Shaping an antibody against archaeal ribosomal protein eS24

The starting design is an antibody Fv that sits over an extended loop of eS24, a protein of the archaeal small ribosomal subunit.

Target: MKVEIKSKEENPLLARQEVEFTVKETTVTPSRKELRQQIAAIMGADEKKLVVDVFRTSFGTTDISGTARIYKEEKDMKRIELEPVLGRNFGRPEKAKKQEAEAAPEQKK

Starting design: VH: QVQLQETGGGLVQPGGSMKISCVTSGFSISNSNASWVRQSPGKGLEWVAEILNENLDSTTYYAPSVKGRFTVSRDDSQNMVYLQMNNLRAEDTGIYYCAQLYFGPPGKLYWGQGTTVTVSS VL: DIVLTQTPLTLPVSPGQRATISCRASQSARGPNGDNLNWYQQKPGQPPKLLVHAASNLASGVPARFSGSGSGTDFTLTIHPVEPEDFATYYCQQEDRYTATFGGGTKLEIK

Backbone model:
């Protein structure tokens, strides 16, 4: 797996850095946690203050692209980001996880 | 070796519902993202829906023409992908292809042969 | 939604000649890798086959006689020289973050 930073831009209105990235040379699709860890290391950032948003996969190639948003403070991230984005990055509330697991088909057996 | 097979197509009346399926052999779909693409003589190819694998939280995407009416899902233990189609319309008529983007070697897109859905009174 | 307009609808050409197929997008859908515009080949009774991704990158195993070019909203697939096995329908396809769309297709026919 090879993560490349394609652009980075400061957003002073939202007190965050906006990053575009790509992922190449994958044989297993990466998790958002793995992407946060790698992007945080490359950017010298705290992964607890960073969210990853992965775009729909390219139709026909295994290349992945997405954005990362790096906040100065965790409280601003939690205030600004939508609950589904926070859930995909850091986990959903325990009640929602239980309901989804009971309703979802078993996919990893 | 690799084979994708769509099933469940047929004739349905407008307003009706239908569920079509895609079974994959030759690799585990746990490391793939699945799409449904339909084709009709008058409209050509149309992307319909996509479901990512569980590492990307099985995230789903829909074309505007089907959003709210169609639901894509997966069962990795049976190597199956599904498309539930509700409130069907005549313009939903076409051949429905399953496409699997497999991330393991050789890292490419595989297609089935399609199943025909006909929405007609 | 992005609308992709392909021209011509039908392109008669003789083997050995150059075929040029145009795709125009109603708006650009640029991503981190540039233009997210792909080209597919489809033969009767077969599913589509990826030829070009990201406007100009040949997919693995695709002959060098195929090439993609263009940027922004105007894209071209070129086949030179056209071989007998190249007579098929060609589709452009573009994607944004959440959806994908196909062009209406161009049928490459023997002249």

Numbering runs sequentially along each chain, and residues without a VH or VL prefix belong to the target. F59 nestles between VH and VL, while VH E50 and VL E95 form salt bridges with R56. Alongside, CDR-H2 reaches T29, R32 and V54.

All structures and binding changes here are a computational model's predictions, not observations. Each candidate is built on, and compared with, the best design so far, called the template.

1. What happens when VH N53Y, VH D57E and VH F103V are combined? The asparagine hydrogen-bonds to T29, the aspartate pairs with R32, and the phenylalanine rests against T29, T62 and I64. The candidate far outperforms the start in silico and becomes the template. In a shifted pose, VH Y53 lies against T29 and P30 and bonds to the P30 backbone, VH E57 keeps the salt bridge and leans on R32 and R88, and VH V103 only grazes the target. Longer reach in CDR-H2 may help, though no single replacement can be credited.

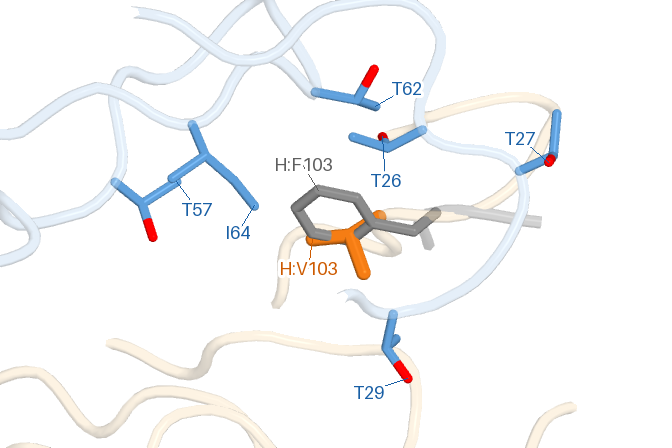
VH F103V near T29, T62 and I64, with the old side chain gray, the new one orange and target residues blue. These views use one predicted model apiece and draw its polar contacts as dashes; the text counts only contacts that most of the models share.

2. How do three tyrosines fare, as VH L56Y, VH L101Y and VL E95Y? The first leucine contacts R32 and V54, the second T57, and the glutamate pairs with R56. This candidate underperforms badly in silico. The model finds no reliable placement, so added bulk or lost charge can only be suspected.

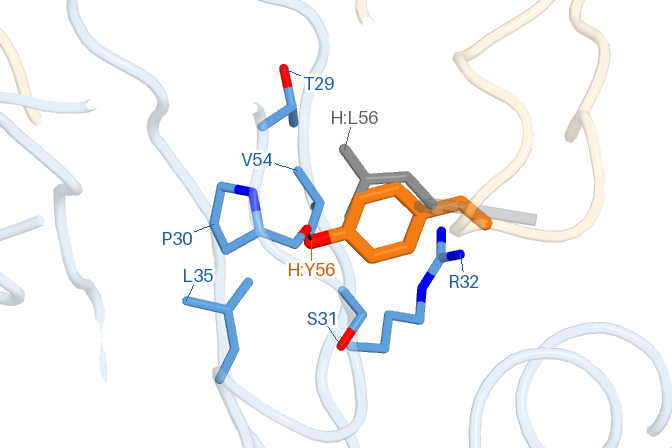
VH L56Y near R32, L35 and V54.

3. What about VL E95Y alone? Besides pairing with R56, the glutamate touches S58 and hydrogen-bonds to the F59 backbone. In silico, the candidate underperforms by a wide margin. Tyrosine retains only the S58 contact, suggesting that a ring cannot stand in for the carboxylate's polar bonds.

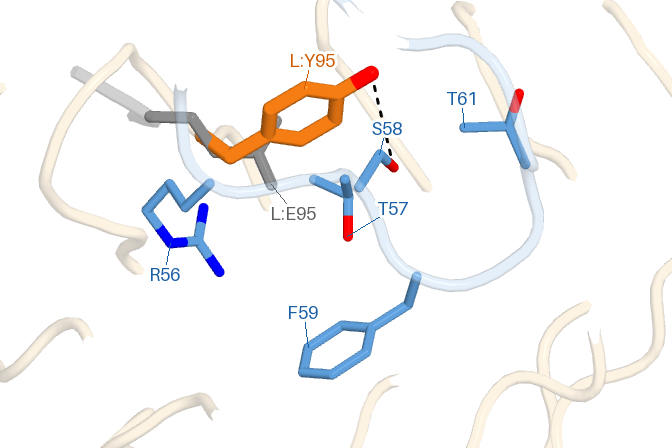
VL E95Y near R56, S58 and F59.

4. What does VH N31K do at a position that rests against T29? It underperforms the template heavily in silico. Lysine finds no lasting partner, and nearby CDR-H2 contacts with P30, R32 and V54 fall away. A short, neutral side chain probably fits this edge better.

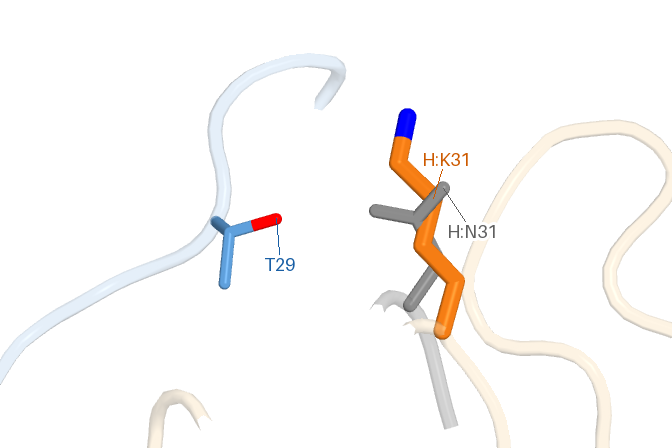
VH N31K near T29.

5. And lysine elsewhere, as VH L56K? The leucine lies against R32 and V54, with its backbone bonded to R32. The candidate severely underperforms in silico, and its docking is uncertain. The site likely prefers leucine's branched, nonpolar shape, and a positive charge beside R32 may add repulsion.

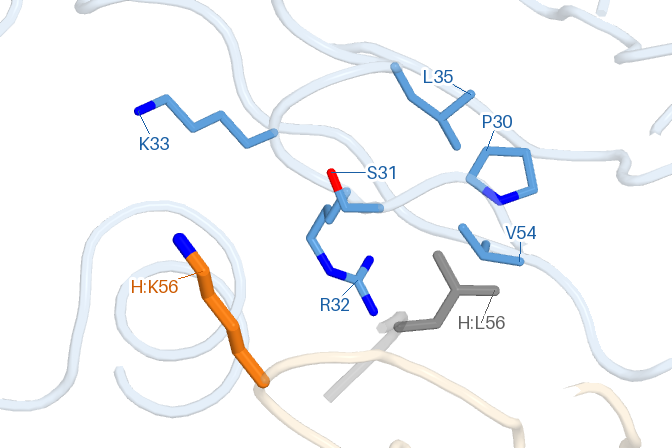
VH L56K laid onto the template's pose, near R32 and V54.

6. What follows from VH E50H, VL N38W and VL R97Y? The glutamate pairs with R56 and bonds to T57, the asparagine brushes F59, and the arginine pairs with E20 while contacting F55 and the R56 backbone. Together they plainly underperform in silico. VH H50 still bonds to T57, VL W38 gains S58 and the F59 backbone, and VL Y97 holds F55 and R56. Both salt bridges are gone, however, which may outweigh the gains.

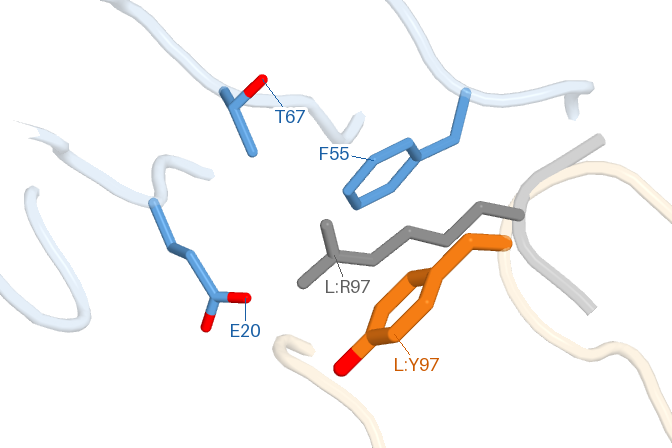
VL R97Y near E20, F55 and T67.

7. Where do VH L52I, VH G107R and VL N33H lead? The leucine touches V54, the glycine skims T62, and the asparagine lightly meets a patch including K6, T22 and S65. The combination underperforms sharply in silico. With no trustworthy pose, the contacts cannot say which replacement is responsible.

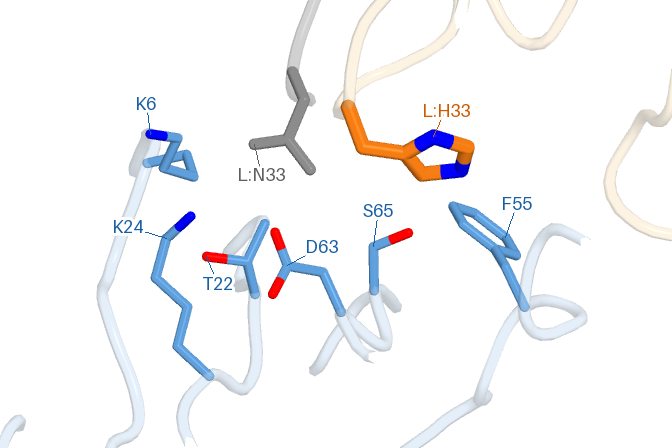
VL N33H near K6, T22 and S65.

8. How does the interface respond to VH S30H, VH Y53G and VL R97L? The serine grazes T29, the tyrosine covers T29 and P30, and the arginine engages E20, F55 and R56. In silico, this candidate greatly underperforms the template. Neither new VH residue holds a steady contact, and VL L97 keeps F55 and R56 but loses E20. The missing ring and salt bridge are both plausible causes.

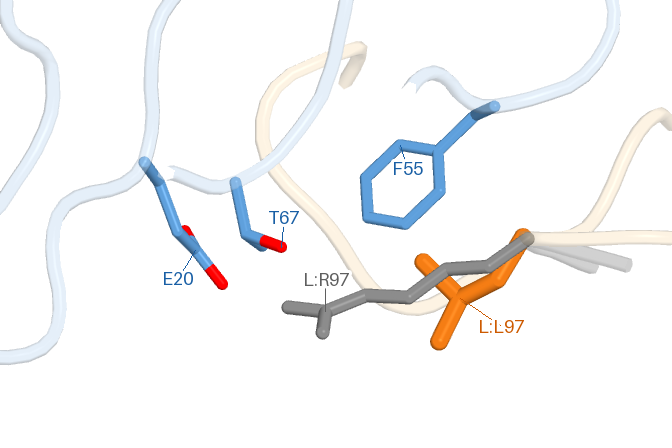
VL R97L near E20, F55 and T67.

9. What does VH E50L bring, where glutamate pairs with R56 and bonds to the side chain and backbone of T57? It clearly underperforms in silico. Leucine rests against R56 and S58 without those polar bonds. Histidine here also lost the salt bridge, so negative charge seems to be what this position supplies.

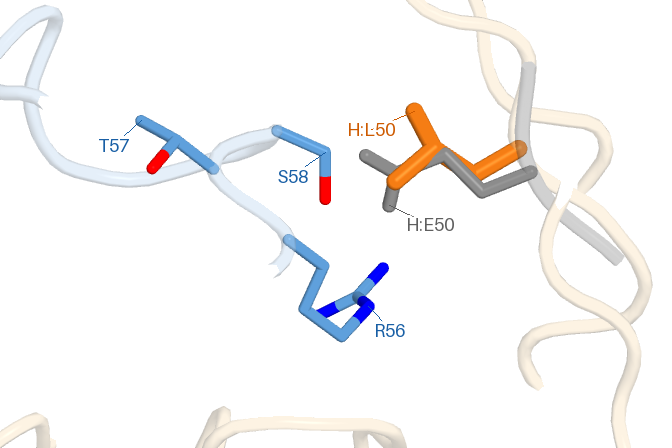
VH E50L near R56, T57 and S58.

10. What comes of VH L56N, VL N33Y and VL H53V? The leucine contacts R32 and V54, the asparagine skims the patch around T22, and the histidine bonds to the G60 backbone. The candidate underperforms by a long way in silico and has no dependable pose. That fits a need for leucine at VH 56, although either VL replacement could contribute.

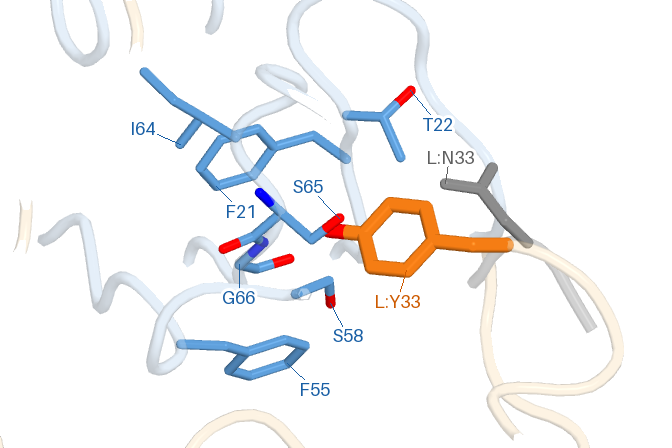
VL N33Y laid onto the template's pose, near T22, F55 and S65.

11. What is the effect of VH E57T, where glutamate pairs with R32 and leans on R88? The candidate markedly underperforms in silico, falling far behind. Threonine keeps no stable contact. Aspartate and glutamate both reach R32, so an acid here probably anchors CDR-H2.

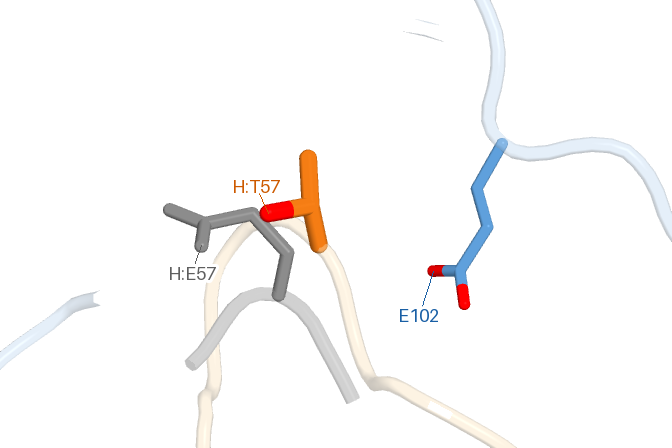
VH E57T near the target's E102, with the old binder laid onto the new pose.

12. How do VH Y53D, VH G104S and VL P32Y compare? The tyrosine covers T29 and P30, the glycine brushes T62, and the proline touches K6, T22, F55 and S65. The candidate roughly matches the template in silico, and the template stays. VH D53 bonds to T29, VH S104 remains peripheral, and VL Y32 keeps F55 and S65 while bonding to the R56 backbone. Gains and losses may cancel.

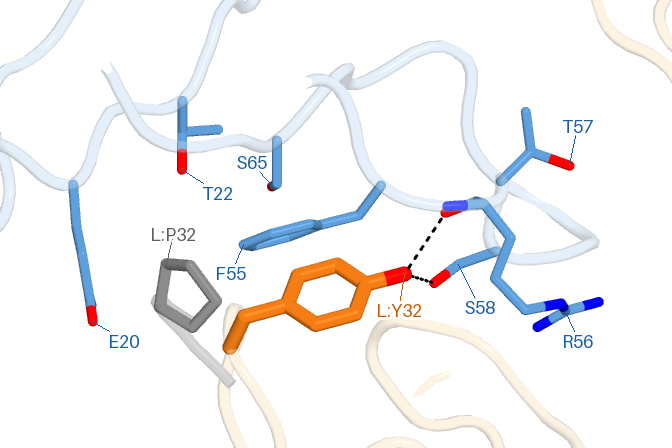
VL P32Y near F55, R56 and S65.

13. What happens with VH V103F, which restores the original residue where valine only grazes T26, T29 and T62? This candidate clearly outperforms the template in silico and takes its place. The ring settles against T29, T62 and I64, and VH Y53 now reaches I64 too. Phenylalanine likely fills space that valine leaves open, implying that the first candidate advanced despite its valine.

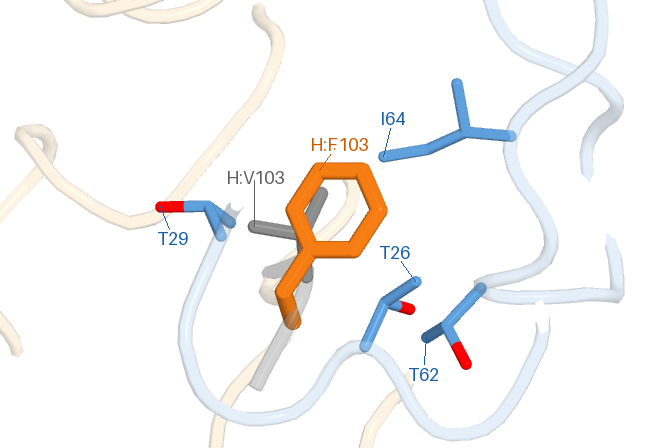
VH V103F near T29, T62 and I64.

14. What does VH L109Y change, where leucine lies against F59? It underperforms the new template by a large margin in silico. Tyrosine still touches F59, while VL P32 loses S65 and VL Y98 loses its bond to D53. These modest changes do not readily explain so large a drop.

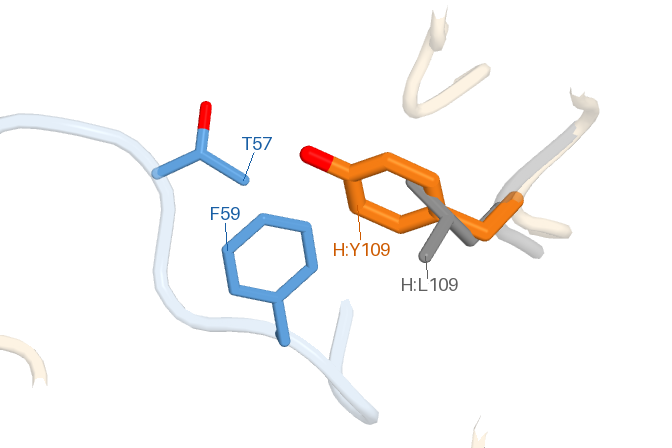
VH L109Y near T57 and F59.

The best design is candidate 13, which far outperforms the start in silico and has a confidently modelled interface. It carries only VH N53Y and VH D57E, whose separate contributions remain untested.

Final design: VH: QVQLQETGGGLVQPGGSMKISCVTSGFSISNSNASWVRQSPGKGLEWVAEILYENLESTTYYAPSVKGRFTVSRDDSQNMVYLQMNNLRAEDTGIYYCAQLYFGPPGKLYWGQGTTVTVSS VL: DIVLTQTPLTLPVSPGQRATISCRASQSARGPNGDNLNWYQQKPGQPPKLLVHAASNLASGVPARFSGSGSGTDFTLTIHPVEPEDFATYYCQQEDRYTATFGGGTKLEIK

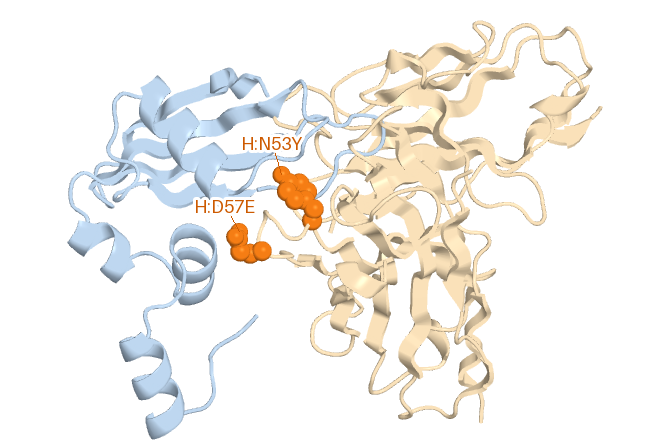
The final complex, with the target pale blue, the binder pale orange and side chains that differ from the start as orange spheres.

The predictions favor acids facing this target's arginines: glutamates at VH 50 and VL 95 for R56, and at VH 57 for R32. They also favor leucine at VH 56 against V54 and at VH 109 against F59, phenylalanine at VH 103 over T29, T62 and I64, and asparagine at VH 31 beside T29. Tyrosine at VH 53 and arginine at VL 97, opposite E20, have weaker support, since they changed only alongside other residues and a candidate with aspartate at VH 53 holds level. The changes to avoid, by these predictions, are neutral replacements for those acids, lysine at VH 31 or VH 56, valine at VH 103 and tyrosine at VH 109.